Side-chain edits to a minibinder against a DUF4123 domain-containing protein

The target is a DUF4123 domain-containing protein from Marinobacter antarcticus.

Target sequence: MNHDPDLQQQQNQQTYLLLEKSNVVDVRQTLYQHENAPQWVPLFAGTQWAVYMGESPTLIQAHPKSSIFKWAIGAMANSDSLRGLIVESPGELDVVADWSRQRLTVNFDESRTGLLRFYDPLVWEALAPQCLDNPAAVTRVHYWQEHAGNGGWAFSDNPEFVIPGNPAKLDKARANAIRRVRA

Starting minibinder sequence: MQFSLKDVIRILIKSGNYPKDPESAKKLFDIVFGNNNKKLSKKEYEELVKEFYELYLKIAKEFQ

Structure prediction before any mutation:
């Protein structure tokens, strides 16, 4: 069952898709099938993760009424097909790209770093309060979640965090939130 | 914004994510940090996952 994401009704907000590479669908090929001149960037460009460009998520500027946006929300409601986030921002593509790129790296120690997959909705759901800052760049992030076989769109408002027990369905069962989708 | 591994572990614990055993810790590591094991030797990856789990157990005691 698909629900629409609860987009803000503000004229100065733009909408972006941050889509993980999929082994089921070619995201960029699909984008060009829907859009004549799409605006997008690979997320890993300009970062230490650029050596893994073939695995980069794609950040896309997409109007909520566009056919690519409608396709993406339907596809993300099946997390085996496509994973990603919907990002609302008053900024342009480069502002959202910069905000996103700043969240890619975890320092394991002084010499080792790891890629933080914040763009996976399971990871976002677990980390959202700590991934949100700079409300001038990003105001709301939407993610698809499933609990007990029921799917739906949730969101995180910047700077506010959704507290356990609200519509995001956080509870003790969320102790296994990442495992529920993958298990 | 820059996260340390300890920061990520604390956030995961606050979200109710407690790996019960090393296999669960490996699954959690792979979800959060991705399939970076393609870029590491098998030995390097296994050491990193072990370090993750050991640090996780140490930090989890702070929440008991």
């Amino acid at each position: 069952m698909n629900h629409d994401p609860d987009l803000q009704q503000q004229q100065n907000q733009q909408t972006y898709l941050l889509l993980e590479k999929s082994n089921v669908v070619d995201v960029r090929q699909t984008l060009y099938q829907h859009e004549n001149a799409p605006q997008w960037v690979p997320l890993f460009a300009g970062t230490q993760w650029a050596v893994y460009m073939g695995e980069s998520p794609t950040l896309i500027q997409a109007h909520p009424k566009s056919s690519i946006f409608k396709w993406a929300i339907g596809a993300m409601a099946n997390s085996d097909s496509l994973r990603g986030l919907i990002v609302e921002s008053p900024g342009e593509l480069d502002v959202v790209a910069d905000w996103s790129r700043q969240r890619l790296t975890v320092n394991f120690d002084e010499s080792r770093t790891g890629l933080l997959r914040f763009y996976d909705p399971l990871v976002w759901e677990a980390l959202a309060p700590q991934c949100l800052d700079n409300p001038a760049a990003v105001t709301r992030v939407h993610y698809w979640q499933e609990h007990a076989g029921n799917g739906g769109w949730a969101f995180s408002d910047n700077p506010e965090f959704v507290i356990p027990g609200n519509p995001a369905k956080l509870d003790k069962a969320r102790a296994n939130a990442i495992r529920r989708v993958r298990a | 914004m820059q996260f340390s591994l300890k920061d990520v572990i604390r956030i995961l614990i606050k979200s109710g994510n407690y790996p019960k055993d090393p296999e669960s810790a490996k699954k959690l590591f792979d979800i959060v940090f991705g399939n970076n094991n393609k870029k590491l030797s098998k030995k390097e990856y296994e050491e990193l996952v072990k370090e993750f789990y050991e640090l996780y157990l140490k930090i989890a005691k702070e929440f008991q």

All structures and outcomes described here are model predictions, and none comes from an experiment.

(1) Ser15Ala and Asn36Gly are made in the starting design, the initial incumbent. Binder Ser15, in helix 1, rests against target Ala126 and hydrogen-bonds to its backbone, while loop residue Asn36 grazes target Leu115. Should both edits be adopted, the target is expected to be held far more weakly, so neither is kept. Ala15 meets target Ile178 instead, the Gly36 backbone bonds to target Tyr52, and binder Leu28 and Ile31 reach target Val181. The lost serine bond or a more flexible loop may outweigh these additions, but the effects cannot be separated.

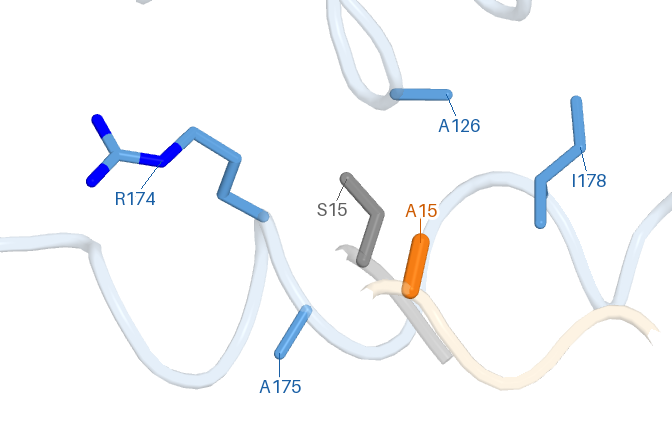
Ser15Ala, with the old side chain in gray, the new one in orange, and target residues including Ala126 and Ile178 in blue. Throughout, dashed lines are the polar contacts of just the one model drawn; the text goes by what most predictions agree on, which may be fewer bonds.

(2) Gly16Trp changes a loop residue with no stable target contact, and Val32Tyr changes a helix 2 residue whose backbone bonds to that of target Arg117. The modeled complex suggests that the pair loosens binding, and the incumbent stays. Trp16 finds no lasting partner. Tyr32 keeps the backbone bond and lies against target Val123, Ala126 and Leu127, but binder Leu12 loses target Leu127 and binder Ser15 loses its hydrogen bond. The ring may crowd helix 1, although replacing a loop glycine could also strain the fold.

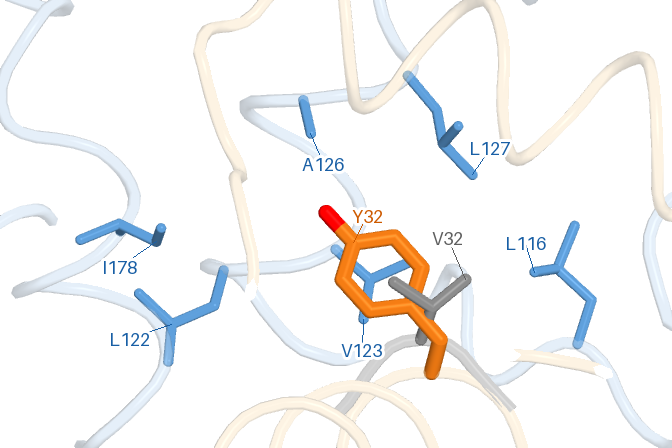
Val32Tyr among target residues including Val123, Ala126 and Leu127.

(3) Ser15Gln replaces the serine bonded to target Ala126, and Asp30Glu lengthens a helix 2 residue that skims target Arg117. The variant shows a predicted loss in affinity and is set aside. Gln15 still touches Ala126 but makes no hydrogen bond to it, while Glu30 remains peripheral. Glutamine may be too long for this close approach, though the pairing leaves that unproven.

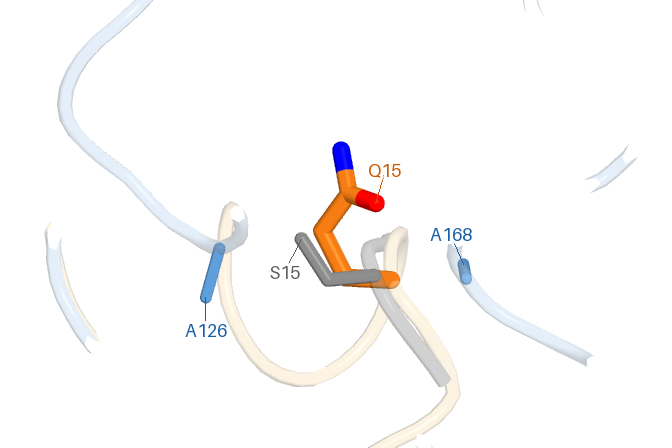
Ser15Gln with target Ala126 and Ala168.

(4) Ile11Asn alters a helix 1 residue lying against target Leu127 and Gln130, and Phe33Tyr alters a helix 2 residue seated on target Val106 and Phe108. When both are introduced, computed binding declines sharply, and the incumbent stands. Asn11 hydrogen-bonds to Gln130 but gives up Leu127, while Tyr33 keeps its partners and adds target Leu116. Both edits bring polar groups to a largely nonpolar surface, where shedding water probably costs more than the new contacts return.

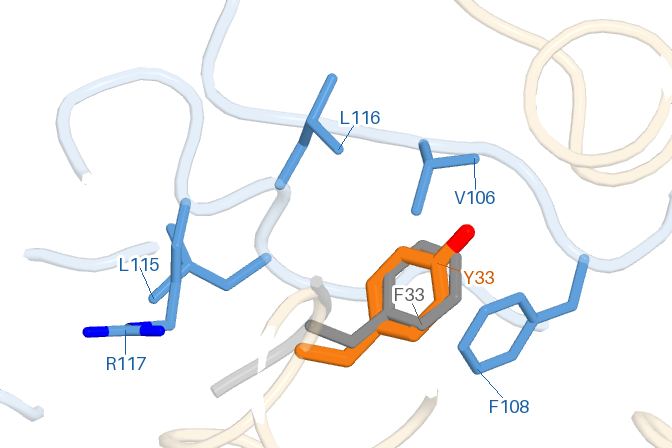
Phe33Tyr with target residues including Val106, Phe108 and Leu116.

(5) Asp30Phe puts an aromatic ring in place of the helix 2 acid at the fringe of target Arg117. The prediction is a probable wash, and Asp30 is retained. Phe30 makes the same marginal contact, suggesting that this side chain lies too far out for its chemistry to matter much.

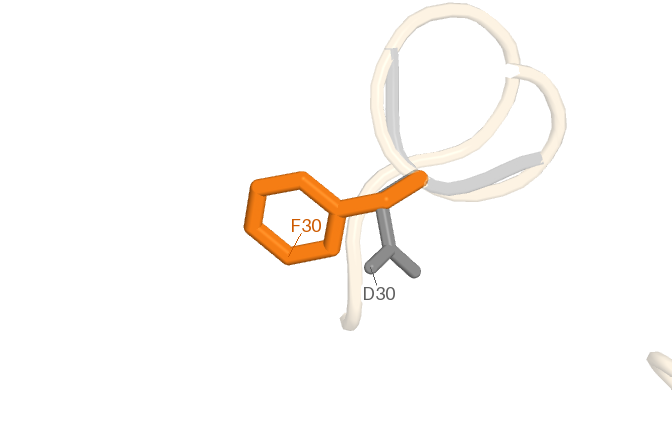
Asp30Phe, with no target residue near enough to draw.

(6) Asn17Tyr changes a loop residue that brushes target Ala126, and Ile31Arg changes a helix 2 residue whose backbone bonds to target Arg117. Should these edits be adopted, the target is predicted to be held more tightly, and the variant becomes the incumbent. Tyr17 settles against target Leu122. Arg31 keeps the backbone bond, also contacts Leu122 and forms a salt bridge with target Asp120. Together these gains appear to outweigh both the nearby positive charges of target Arg83 and Arg117 and the lost contact between binder Leu12 and target Leu127. Neither edit can be credited alone.

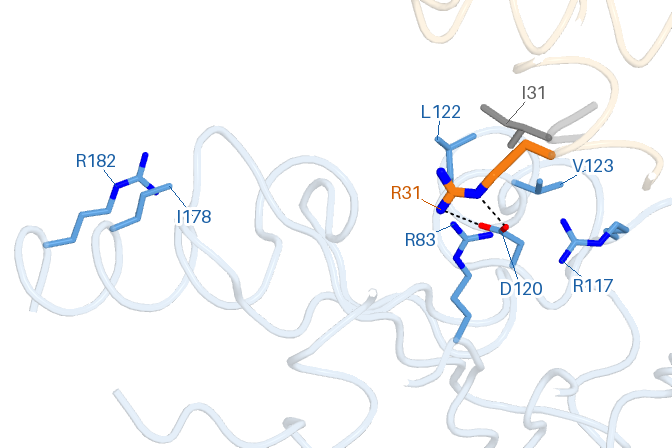
Ile31Arg with target residues including Arg83, Arg117, Asp120 and Leu122.

(7) Ile11Ala shortens the helix 1 side chain that contacts target Leu127 and Gln130. The modeled complex suggests that this edit tightens binding, and it is carried forward with Asn17Tyr and Ile31Arg. Ala11 sits against target Ala126 and Leu127. Binder Phe3 gains target Arg103 and Val106, while binder Val8 draws away from Val106. Alanine is small, nonpolar and favorable in helices, so it may let this part of the binder seat better.

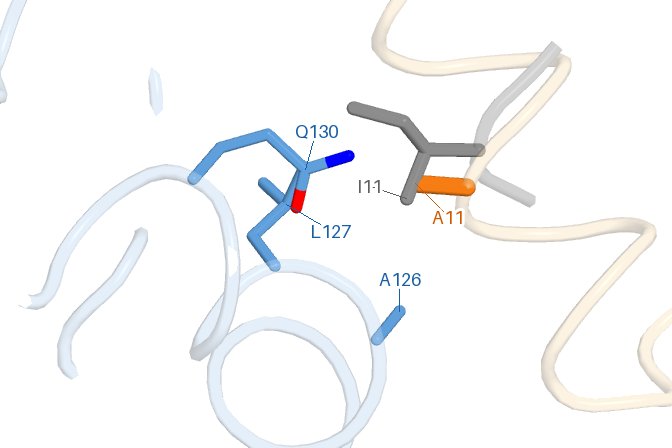
Ile11Ala with target Ala126, Leu127 and Gln130.

(8) Leu12Asn and Lys14Tyr both fall in helix 1, where Leu12 only grazes target Leu122 and Ala126, and Lys14 has no consistent target partner. The variant shows a large predicted loss in affinity and is dropped. Asn12 remains in faint contact with Ala126, and Tyr14 gains target Ile178. These contacts do not explain the loss. One possibility is that Leu12 supports the binder's own hydrophobic core, which asparagine would do poorly.

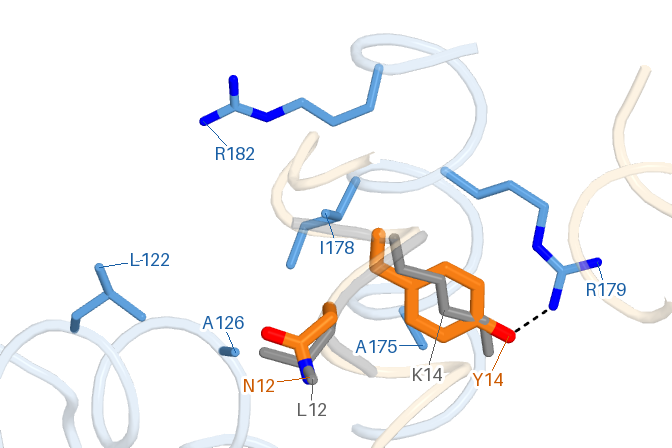
Leu12Asn and Lys14Tyr with target residues including Leu122, Ala126 and Ile178.

(9) Phe3Leu edits the binder's N-terminal loop, where Phe3 contacts target Arg103, Val106, Leu116 and Cys131 and shares a backbone hydrogen bond with target Asn107. When it is introduced, predicted binding holds steady, and the incumbent is unchanged. Leu3 keeps the backbone bond but leans on target Gln130, and binder Val8 regains Val106. That repacking may compensate for the missing ring.

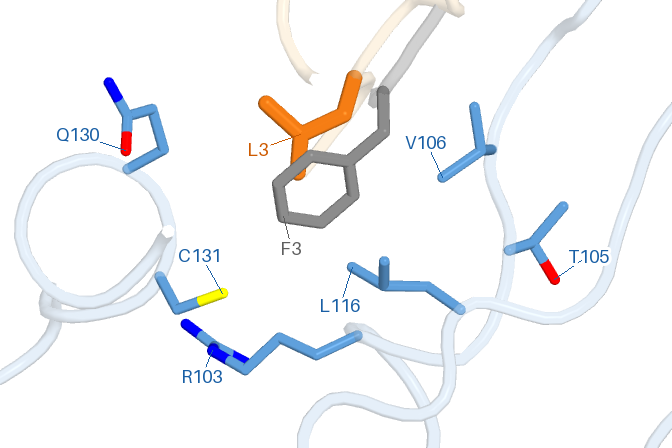
Phe3Leu with target residues including Arg103, Val106, Leu116 and Gln130.

(10) Val8Glu replaces a helix 1 residue in light contact with target Val106, Leu116 and Leu127. The prediction is a probable impairment, and a large one, so Val8 stays. Glu8 presses against Leu127, while binder Ala11 loses that residue, binder Phe3 loses target Arg103, and binder Asn37 loses its hydrogen bond to target Tyr52. A carboxylate among nonpolar side chains is likely costly to bury and may unsettle the wider interface.

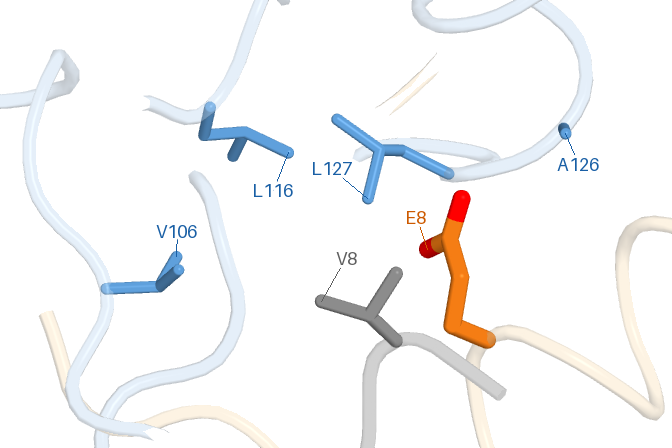
Val8Glu with target Val106, Leu116, Ala126 and Leu127.

(11) Asp30Glu, now made alone, extends the acid that skims target Arg117. Should it be adopted, the target is expected to be held about equally tightly, and the incumbent remains. Glu30 is just as peripheral as aspartate. This points toward Ser15Gln as the liability in variant 3, although the surrounding design has since changed.

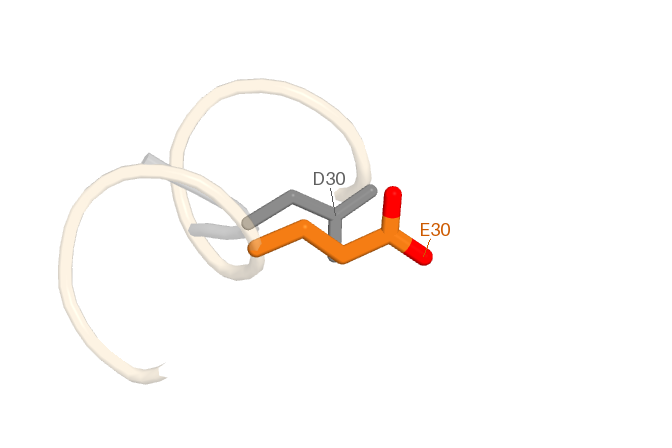
Asp30Glu, with no target residue within drawing range.

(12) Leu5Asn and Leu12Val edit helix 1. Leu5 bonds through its backbone to that of target Asn107 and rests on target Phe108, while Leu12 brushes target Leu122 and Ala126. The modeled complex suggests that the pair greatly loosens binding, and it is discarded. Asn5 keeps both contacts, Val12 still brushes Ala126, and new contacts appear elsewhere, so the interface offers no clear explanation. Poorer nonpolar cover for Phe108 or a weakened binder core could be responsible.

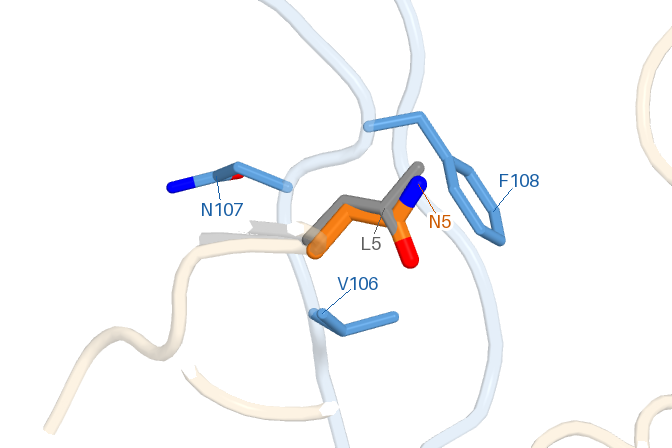
Leu5Asn with target Val106, Asn107 and Phe108.

(13) Val32Glu changes the helix 2 residue that bonds to the backbone of target Arg117 and now also lies against target Val123. The variant shows a large computed loss in affinity, and Val32 is kept. Glu32 preserves both contacts. Binder Phe29 and Phe33 gain target Phe108 and Leu116, respectively, while binder Asn37 loses its bond to target Tyr52. The likely penalty is a charge placed in nonpolar surroundings, as with Val8Glu.

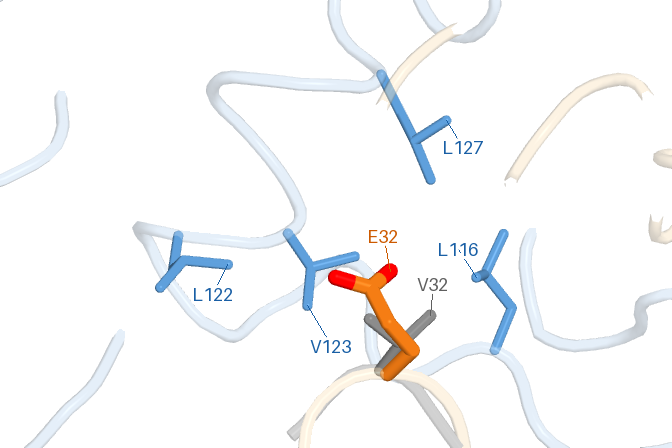
Val32Glu with target Leu116, Leu122, Val123 and Leu127.

(14) Gln2Ile alters an N-terminal loop residue that scarcely reaches target Asn107. When it is introduced into the incumbent, modeled binding holds steady, and the edit is not taken up. Ile2 makes fuller contact with Asn107, but a hydrophobic side chain presumably gains little against this polar residue.

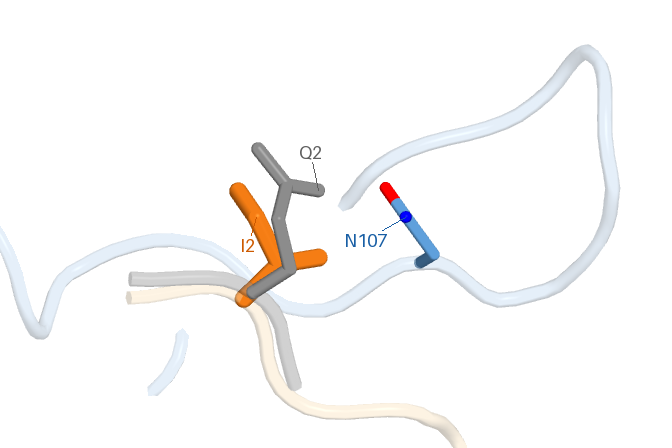
Gln2Ile with target Asn107.

(15) Ser15Ala is paired with Tyr17His. In the incumbent, Ser15 touches target Ala126 without its original hydrogen bond, and Tyr17 lies on target Leu122 and bonds to target Glu125. The predicted result is a probable wash, so neither edit is adopted. Ala15 and His17 preserve the packing, the Glu125 bond disappears, and binder Asn36 gains a hydrogen bond to target Glu55. Alanine seems tolerated here, so the loss in variant 1 may reflect Asn36Gly or a serine bond that mattered in the starting design.

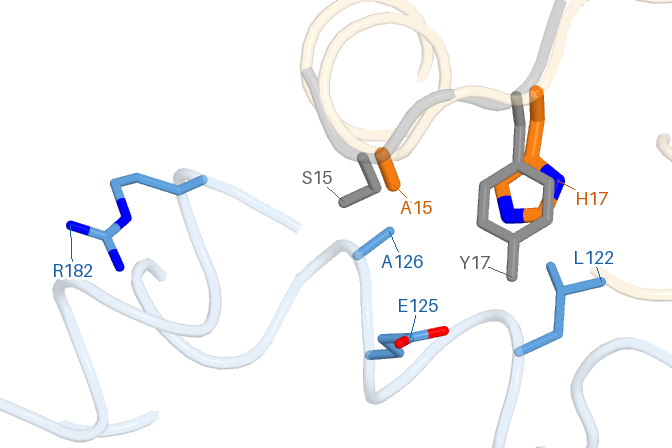
Ser15Ala and Tyr17His with target Leu122, Glu125, Ala126 and Arg182.

(16) Tyr17His alone replaces the loop tyrosine that contacts target Leu122 and Glu125. Should it be adopted, the target is predicted to be held about as tightly as before, and Tyr17 stays. His17 keeps Leu122 but not the Glu125 bond, and binder Asn36 again bonds to target Glu55. The tyrosine's bond may be dispensable, or the new one may offset its loss.

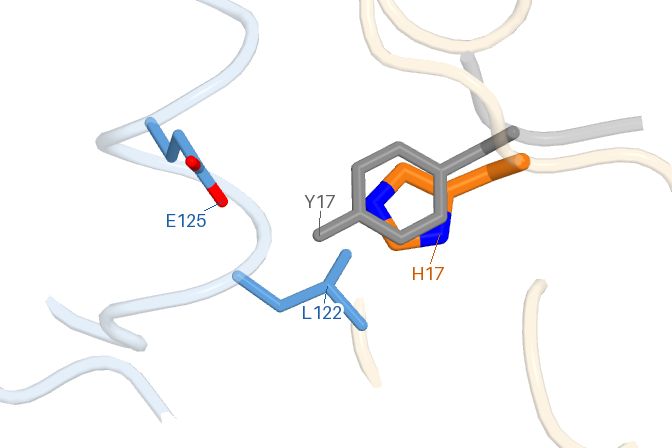
Tyr17His with target Leu122 and Glu125.

(17) Tyr17Ile removes both the ring lying on target Leu122 and the hydrogen-bonding group near target Glu125. The modeled complex suggests that binding is essentially unchanged, and the incumbent stands. Ile17 still contacts Leu122, and binder Phe29 gains target Phe108. Since tyrosine, histidine and isoleucine fare alike, covering Leu122 plausibly matters more than aromaticity or the Glu125 bond.

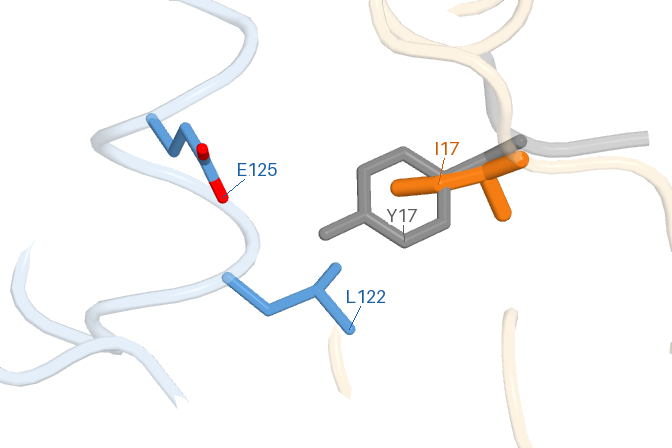
Tyr17Ile with target Leu122 and Glu125.

The best design overall is variant 7, carrying Ile11Ala, Asn17Tyr and Ile31Arg. It is predicted to bind better than the starting design, and its interface is modeled with confidence.

Final sequence: MQFSLKDVIRALIKSGYYPKDPESAKKLFDRVFGNNNKKLSKKEYEELVKEFYELYLKIAKEFQ

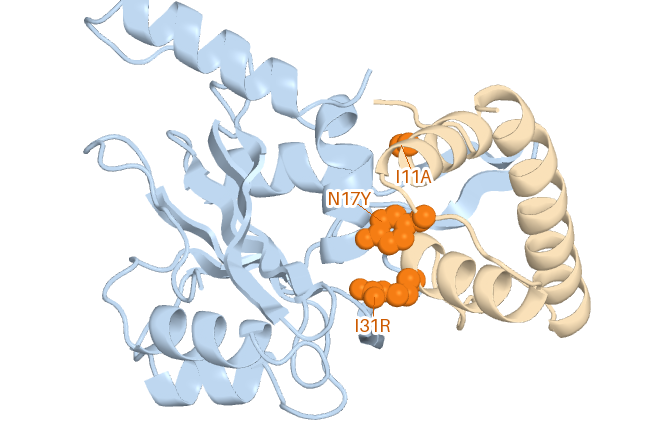
The whole final complex, with the target in pale blue, the binder in pale orange and side chains that differ from the start as orange spheres.

The predictions favor a nonpolar binder face over target Val106, Phe108, Leu116, Val123 and Leu127, anchored by backbone hydrogen bonds from binder positions 3 and 5 to target Asn107 and from positions 31 and 32 to target Arg117. On that face they favor phenylalanine or leucine at 3, valine at 8 and 32, and alanine over isoleucine at 11. Binder Leu5, Leu12 and Phe33 appear worth keeping, as does a small residue at 15, although that evidence comes from paired edits.

Around this face, they favor Arg31 bridging to target Asp120 together with a residue at 17 that covers target Leu122. Binder Glu51 pairs with target Arg112 and loop residues 37 to 39 bond to target Tyr52, but these positions are untested. Binder positions 2 and 30 tolerate the edits tried. The clearest thing to avoid is glutamate at 8 or 32, and every variant that puts asparagine at 5, 11 or 12, each with a second edit, is also predicted to bind far more weakly.